# A polar loop and its neighbors: reading a minibinder interface on threonylcarbamoyl-AMP synthase

## The surface under the binder

The binder covers a largely polar patch of threonylcarbamoyl-AMP synthase from Metazoa, an enzyme that supplies the activated intermediate for a universal tRNA modification. Most of the patch is loop, with a serine-rich stretch at its center and both hydrophobic and charged residues around it. The binder is a small helical protein. Every structure and every effect on binding described here is computed, not measured at the bench, so whether any of these designs really binds is unknown.

Target sequence: MEHIYKLKGDNDEYVVEKAICSLNNDQVIAVPTDTIYGVAALAQSKTGVEKLYNIKNRQKEKAIAICVGSIEDVKRWCLVTISDNVLEDLLPGPVTLVFQRSSLLNSYLNPTSNSIGVRIPKCAFIQTLAQKCQQPIALTSANISSAMSSLDIKEFEELWPKLDLIVDGGTLGSSEQSRLGSTVVDLTKEGEFTIIREGCAYNEVVNILHKYGFKNSNK

Starting binder sequence, the first baseline: SLMEKLGAKTPRELAIAANRSTIAIYDKYAKTDPRFAEFFEELQKKGLSHPAFYEEVLKWLKENLGINN

In silico complex, binder last:
Amino acid sequence: MEHIYKLKGDNDEYVVEKAICSLNNDQVIAVPTDTIYGVAALAQSKTGVEKLYNIKNRQKEKAIAICVGSIEDVKRWCLVTISDNVLEDLLPGPVTLVFQRSSLLNSYLNPTSNSIGVRIPKCAFIQTLAQKCQQPIALTSANISSAMSSLDIKEFEELWPKLDLIVDGGTLGSSEQSRLGSTVVDLTKEGEFTIIREGCAYNEVVNILHKYGFKNSNK
Amino acid sequence: SLMEKLGAKTPRELAIAANRSTIAIYDKYAKTDPRFAEFFEELQKKGLSHPAFYEEVLKWLKENLGINN
Repeated sequence: MEHIYKLKGDNDEYVVEKAICSLNNDQVIAVPTDTIYGVAALAQSKTGVEKLYNIKNRQKEKAIAICVGSIEDVKRWCLVTISDNVLEDLLPGPVTLVFQRSSLLNSYLNPTSNSIGVRIPKCAFIQTLAQKCQQPIALTSANISSAMSSLDIKEFEELWPKLDLIVDGGTLGSSEQSRLGSTVVDLTKEGEFTIIREGCAYNEVVNILHKYGFKNSNK
Repeated sequence: SLMEKLGAKTPRELAIAANRSTIAIYDKYAKTDPRFAEFFEELQKKGLSHPAFYEEVLKWLKENLGINN
């Protein structure tokens, strides 16, 4: 049974509470972000993460990112070796920063990697959701394996029966460029960055990193 | 002290070193001892700091496997 809740502005707090309830019951939900629609579970829920992998038909070698609600939470759930100034210039934003993972993070999430991608999306709904959950939210794109990233909930109707709740934020983005999703940057080596995926805001991300003296390293 | 054991001079260095050491322990023991894996999963639910988490892991190893690390 799909439950679709449309964000209207005046009901957002109610929709956040419904999403929290679903996540706390180890379910998977669909949510809008600052780029594309995502499917989400609590990162610390072994059952929720298992469902997330099953929905995507993903081999566990393929990374799933986490969403957090604050810079302090980035530092709690990731081994952050860059300064707060750099974090604050990049986040919130349409960027995924890859760091070494915290040992506190659920070992079932990304079990073949000691790295984790972290986001604070520039989207009030998911920021509020992450802050109130008091733990990271595992997040990946809301699409079947062969499809483009989704900008509207109707673009992933095939997934609806597998979702406990769908948050309808309307049609996301202003162009097909929004389908690129976040830019993914590897920051696991101090003083260097590697672009893993060129997404939205790629030039802005690179300019910020160069401003702070980071060097682009293709490895 | 834990700072001395891990060669840390600041709380941030301590947290990073504790975390790296904990991950190394997990990688070494989690596949060979199901009791350790279950303990580790339950410990992840307690909201501990990285140094406190590391100390609980060391305590478990000593008490259950006789390992002094």

On the target, the serine-rich stretch runs through S102 and S103 to L104, L105 and S107. L79 and V80 lie on one side, K75 and R76 on a nearby helix, and E190 on a separate loop. The binder meets this surface with helices 2, 3 and 4.

## Helix 2 across the serine loop

The first step makes four substitutions: I23L and Y26W on helix 2, F40M on helix 3 and F53E on helix 4. In the baseline, binder I23 lies against the target's R101 and S103, Y26 against S107 and F53 against L104, while F40 only grazes S103 and S107. The variant's engagement with the target likely fades badly. The model cannot place it reliably, so its new contacts are unknown. One plausible contributor is F53E, which puts a negative charge where an aromatic ring met a leucine. The baseline stays as it was.

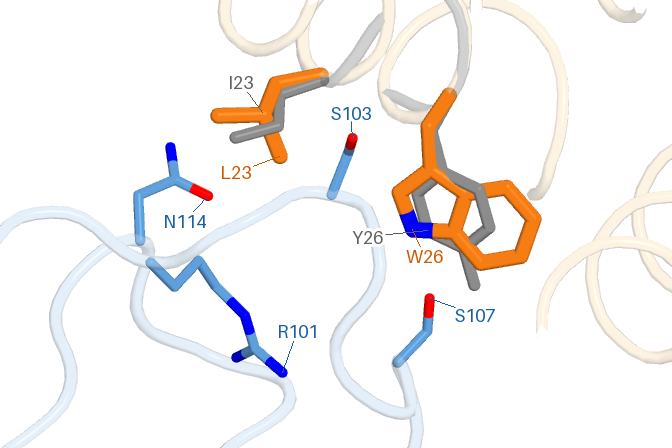
Close-up of I23L and Y26W laid onto the earlier design's pose, with old side chains gray, new ones orange, and the target's R101, S103, S107 and N114 blue. Throughout, dashed lines are the polar contacts of just the one model drawn; the description keeps to bonds found in a majority of the models.

The next step combines R12I, F40L, L48F and F53Y. The side chain of R12, on helix 2, hydrogen-bonds to the target backbone at V80 and I82. L48, in the loop between helices 3 and 4, brushes R76 and L104; F40 and F53 sit as before. Bearing these substitutions, the binder is predicted to bind the target far less strongly. Again no dependable pose emerges. R12I may contribute, since isoleucine's side chain cannot form hydrogen bonds. The baseline is kept.

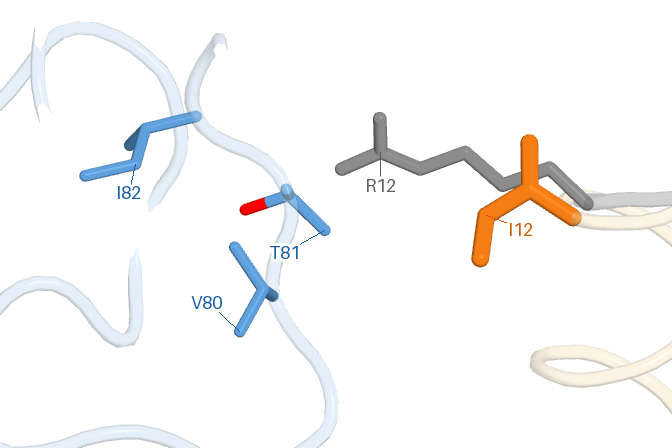
Close-up of R12I laid onto the earlier design's pose, near the target's V80, T81 and I82.

Now N19T, I23D, D27T and L48I are made together. N19 is central to helix 2's contact: it rests on L79, S102 and S103, and its side chain hydrogen-bonds to S103 and to the backbone of R101 and S103. I23 covers R101 and S103, D27 skims N114, and L48 skims R76 and L104. Following these substitutions, the complex with the target is computed to be far less stable. The modelled placement is too uncertain to interpret. I23D probably hurts by replacing a hydrophobic side chain with a charged one, though the group cannot be separated. None of it is carried forward.

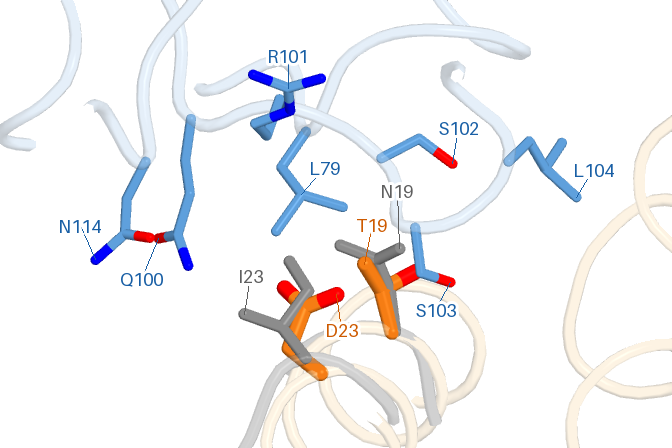
Close-up of N19T and I23D, with the target's L79, Q100, R101, S102, S103, L104 and N114.

## The arginine beside V80

R12I returns in the next step, alongside Y26E, A37L and P51E. R12 still reaches the backbone of V80 and I82, and Y26 lies on S107. A37 on helix 3 and P51 on helix 4 have no lasting contact with the target. The computed entry for this combination lists its effect on binding as strongly unfavorable. No trustworthy interface is left to examine. Y26E may matter, because it trades an aromatic ring for a charged chain. The baseline does not change.

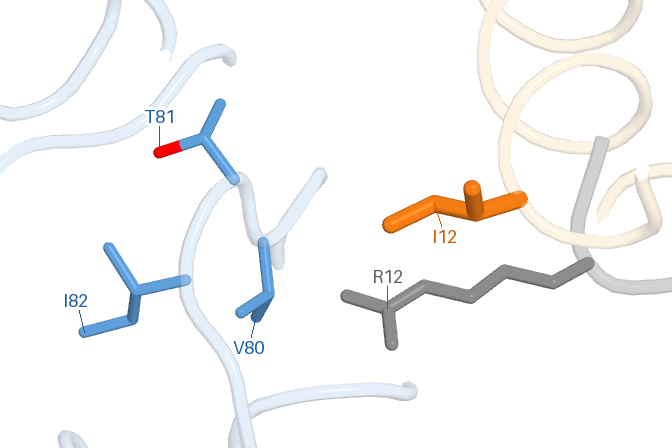
Close-up of R12I, with the target's V80, T81 and I82.

A narrower step follows, with only R12I and A37L. The first removes the arginine that bonds to the V80 and I82 backbone; the second enlarges a residue that does not steadily touch the target. Put simply, the pair is predicted to make this binder stick to the target far less tightly. The model finds no secure arrangement. Losing the arginine's hydrogen bonds is the likelier reason, but A37L could also disturb the binder itself, so the case is not closed. Both substitutions are dropped.

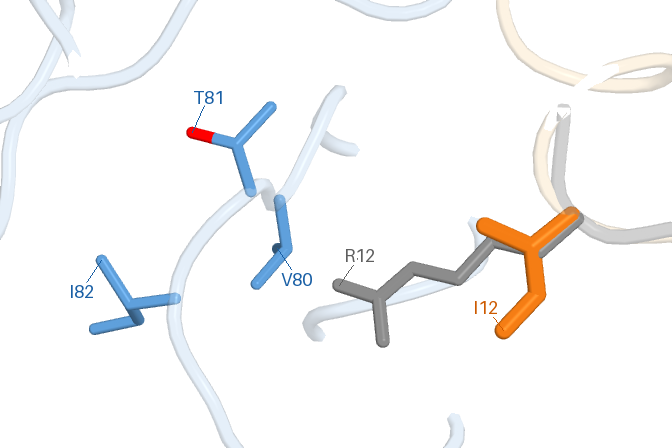
Close-up of R12I laid onto the earlier design's pose, beside the target's V80, T81 and I82.

## Helix 3 along S103 to S107

This step brings I16H, R20Q, E41H and Q44K. I16 rests on L79, R20 grazes L79 and Q100, and E41 grazes the target's K46. Binder Q44, on helix 3, does more: its side chain hydrogen-bonds to S107 and to the backbone of S103 and L105, and it lies against L104. Together the substitutions seem to diminish predicted affinity greatly. The resulting pose is not reliable. Q44K may be part of the reason, since lysine lacks the amide group that glutamine uses for hydrogen bonding. The baseline stands.

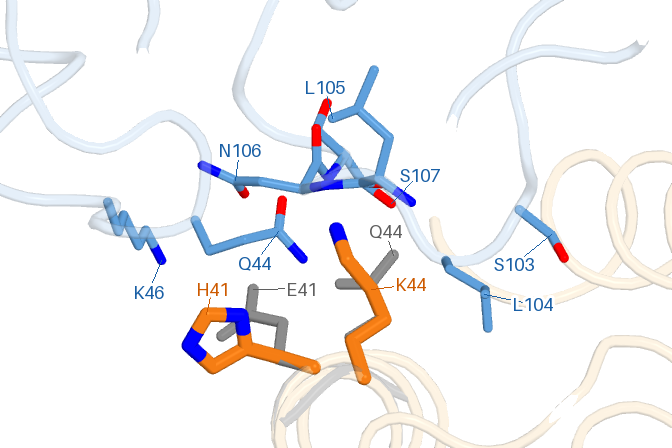
Close-up of Q44K and E41H laid onto the earlier design's pose, near the target's Q44, K46, S103, L104, L105, N106 and S107.

The next group is N19D, Y26H, A37K and E41D. N19 has the dense contacts with L79, R101, S102 and S103 already described, Y26 covers S107, A37 is free of the target, and E41 merely brushes K46. The variant's engagement with the target likely intensifies, by a plain but not dramatic margin. D19 now hydrogen-bonds to S102 and to the S103 backbone, while H26 rests on L104. K37 and D41 make no steady contact. The pose also shifts: R12 exchanges the V80 backbone for that of T188, and I23 leaves R101 for R76 and L104. An acidic side chain plausibly suits the serine hydroxyls, but no single substitution can claim the gain. All four are carried into the new baseline.

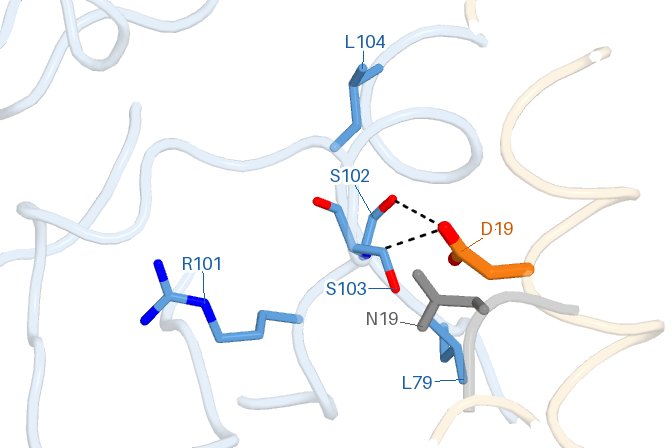
Close-up of N19D, with the target's L79, R101, S102, S103 and L104.

From this baseline come R12H, A15L, D19L and Q44N. R12 now forms a salt bridge with E190, rests on T81 and reaches the T188 backbone. A15 skims L79, D19 bonds with S102 and the S103 backbone, and binder Q44 bonds to the backbone of S103, L104, L105 and S107. Bearing these substitutions, the binder is predicted to bind the target far less strongly. Its position cannot be assigned. D19L likely contributes, as leucine's side chain cannot hydrogen-bond to the serines. The baseline remains.

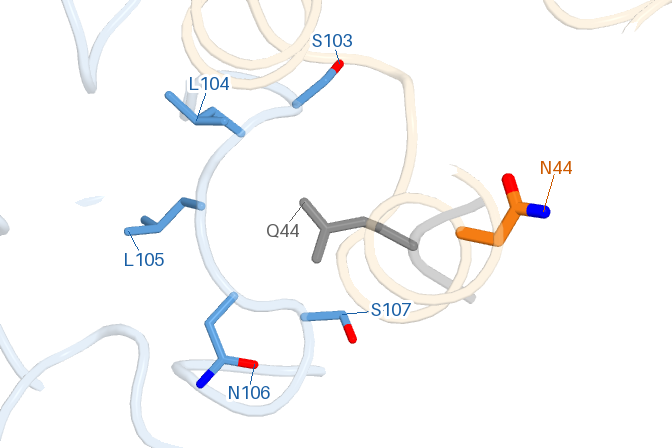
Close-up of Q44N laid onto the earlier design's pose, with the target's S103, L104, L105, N106 and S107.

## Positions 19 and 23 between S102 and R76

D19E, I23A, K45E and F53V come next. D19 keeps its bonds to the serines, I23 covers R76 and L104, K45 on helix 3 lies on S107, and F53 lies on S103. Following these substitutions, the complex with the target is computed to be far less stable. The model offers no settled pose. I23A and F53V both shrink hydrophobic side chains, a likely cost, while the effect of D19E cannot be isolated. The baseline is unchanged.

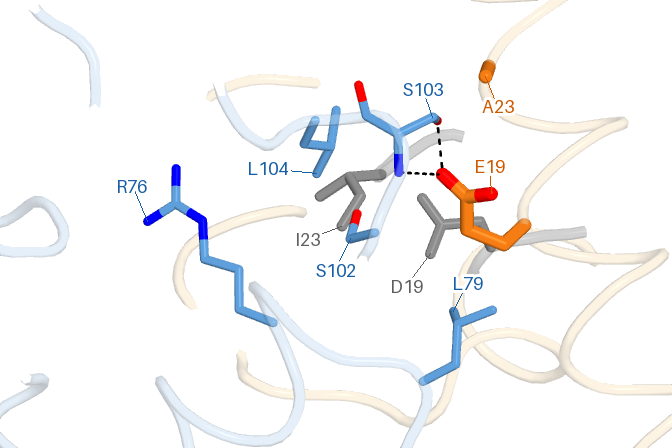
Close-up of D19E and I23A, with the target's R76, L79, S102, S103 and L104.

The following step joins R12A, R20H, D27E and F53L. R12 has its salt bridge with E190, R20 brushes K75, D27 forms a salt bridge with R76, and F53 rests on S103. The computed entry for this group lists its effect on binding as strongly unfavorable. There is no believable interface to inspect. R12A probably matters, because alanine has no charge to pair with E190. These substitutions are set aside.

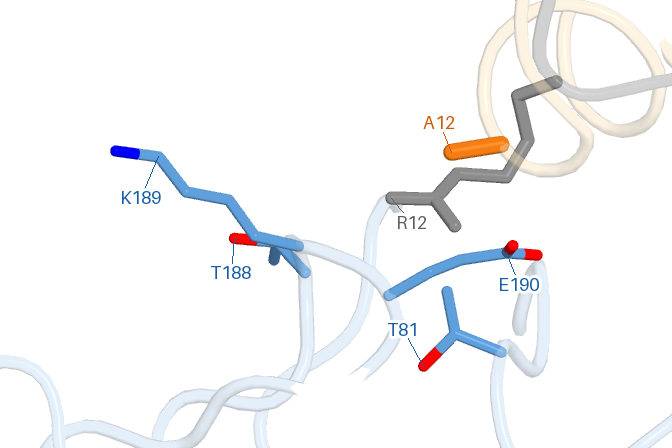
Close-up of R12A, with the target's T81, T188, K189 and E190.

T22A and L58E form a smaller step. T22 only skims S103, and L58 on helix 4 has no regular contact with the target. Put simply, the pair is predicted to make this binder stick to the target far less tightly. No clear pose results, and the earlier contacts do not explain so large a loss. Perhaps the new charge of L58E upsets the binder's own fold. The baseline holds.

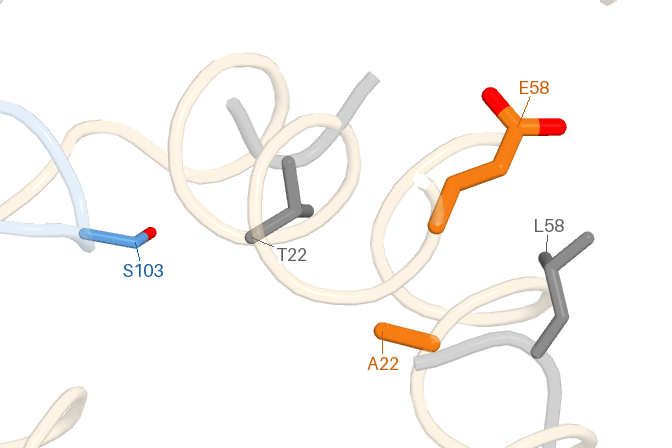
Close-up of T22A and L58E laid onto the earlier design's pose, with the target's S103.

Next are T10S, T22I, I23V and H26Y. T10, in a loop, is clear of the target; T22 skims S103; I23 rests on R76 and L104; and H26 rests on L104. Together they seem to leave predicted affinity about where it was. I22 settles more firmly on S103, V23 and Y26 keep their predecessors' partners, S10 stays clear, and D19 gains contact with L79. The likely reason is that each change preserves the general character of the side chain or its contacts. With no clear gain, the substitutions are not carried forward.

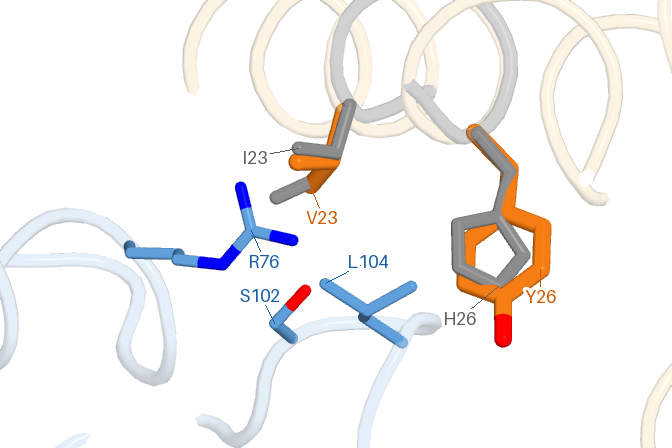
Close-up of I23V and H26Y, with the target's R76, S102 and L104.

## Aromatic support from helices 3 and 4

This step makes D19N, F40L, H50R and F53K. D19 bonds with the serines, F40 lies on L104, and F53 on S103. H50, on helix 4, rests against L79 and S103, and its side chain hydrogen-bonds to the R101 backbone. The variant's engagement with the target likely fades badly. Its pose is unresolved. Losing the aromatic rings at positions 40 and 53 together is a reasonable suspect, though not an isolated one. The baseline stays.

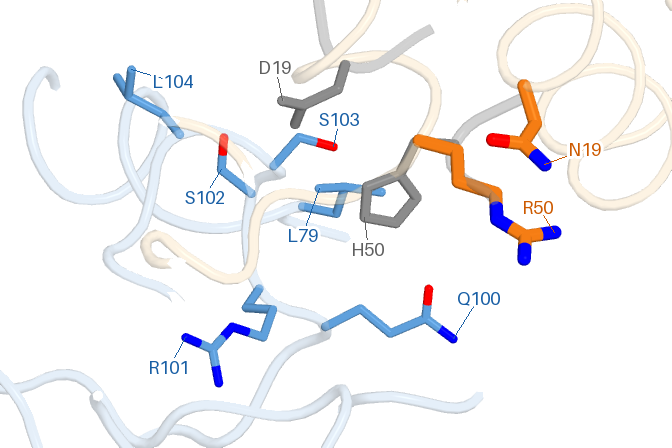
Close-up of H50R and D19N laid onto the earlier design's pose, with the target's L79, Q100, R101, S102, S103 and L104.

## Acid and arginine on helix 2

D19E and I23L are now tried as a pair. D19 bonds to S102 and the S103 backbone, and I23 covers R76 and L104. Bearing both substitutions, the binder is predicted to bind the target far more strongly. E19 hydrogen-bonds to S102, S103 and the S103 backbone, while L23 moves onto Q100 and S103. As the pose shifts, R12 returns to the V80 backbone and rests on K75, and R20 gains a salt bridge with E190. Glutamate's extra length may help it engage both serines, but the two substitutions share the credit. Both join the baseline.

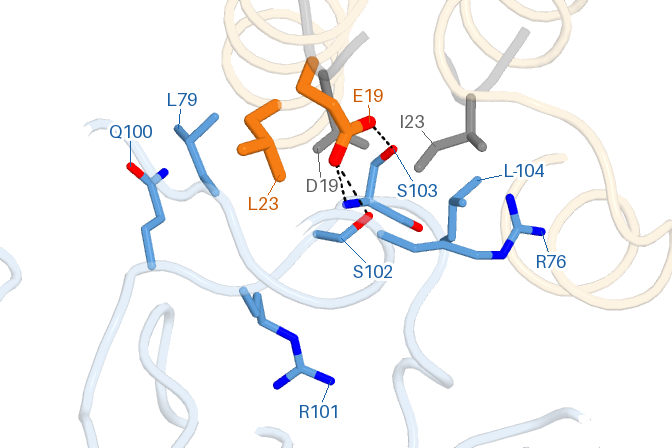
Close-up of D19E and I23L, with the target's R76, L79, Q100, R101, S102, S103 and L104.

Against this baseline come R12K, R20D, H26S and Q44F. R12 and R20 hold the contacts just described, and H26 grazes S107. Binder Q44 bonds to S107 and to the backbone of S103, L105 and S107, and rests on L104 and N106. Following these substitutions, the complex with the target is computed to be far less stable. No firm pose is found. R20D likely contributes by setting a negative charge near E190, where a positive one had paired with it. The baseline is retained.

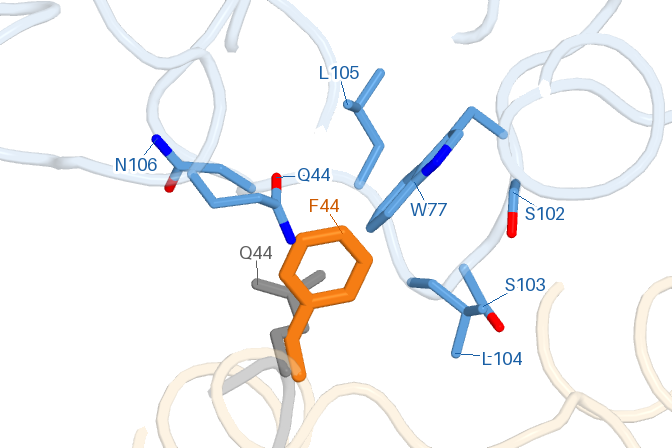
Close-up of Q44F laid onto the earlier design's pose, with the target's Q44, W77, S102, S103, L104, L105 and N106.

## The best design

The best design is therefore the baseline that gained D19E and I23L. Relative to the start it carries N19E, I23L, Y26H, A37K and E41D, and its predicted binding is far stronger.

Best binder sequence: SLMEKLGAKTPRELAIAAERSTLAIHDKYAKTDPRFKEFFDELQKKGLSHPAFYEEVLKWLKENLGINN

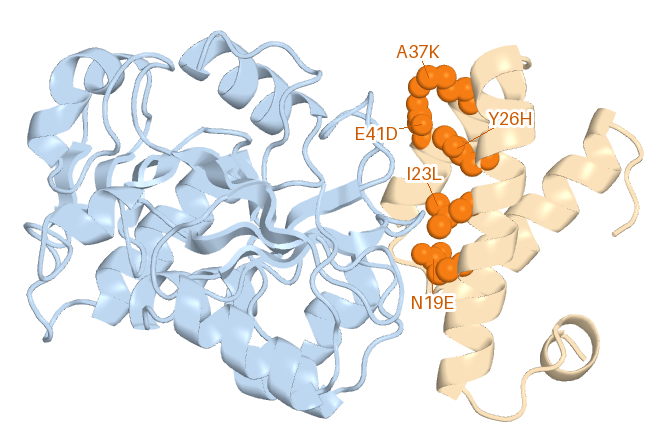
The whole final complex, with the target pale blue, the binder pale orange, and the side chains that differ from the start shown as orange spheres.

## What this target wants from a binder

The predictions favor an acidic side chain at position 19, facing S102 and S103. Glutamate appears in the best design, but it also appears in a failed group, so its neighbors matter. Position 23 favors a mid-sized hydrophobic residue: leucine accompanies the largest gain and valine is tolerated, while the groups with alanine or aspartate fail.

Arginine is the safe choice at position 12, where every group that replaces it is predicted to do far worse, and at position 20, where it pairs with E190. Glutamine at 44 suits the polar backbone from S103 to S107; lysine, asparagine and phenylalanine all appear only in failing groups. Phenylalanine is likewise best kept at 40 and 53, beside S103 and L104.

What to avoid, on these predictions, is a charge in place of a hydrophobic contact, or a negative charge near E190. Positions away from the target also deserve care, as T22A with L58E suggests. Because most substitutions were tested in groups, these are preferences to test singly, not settled rules.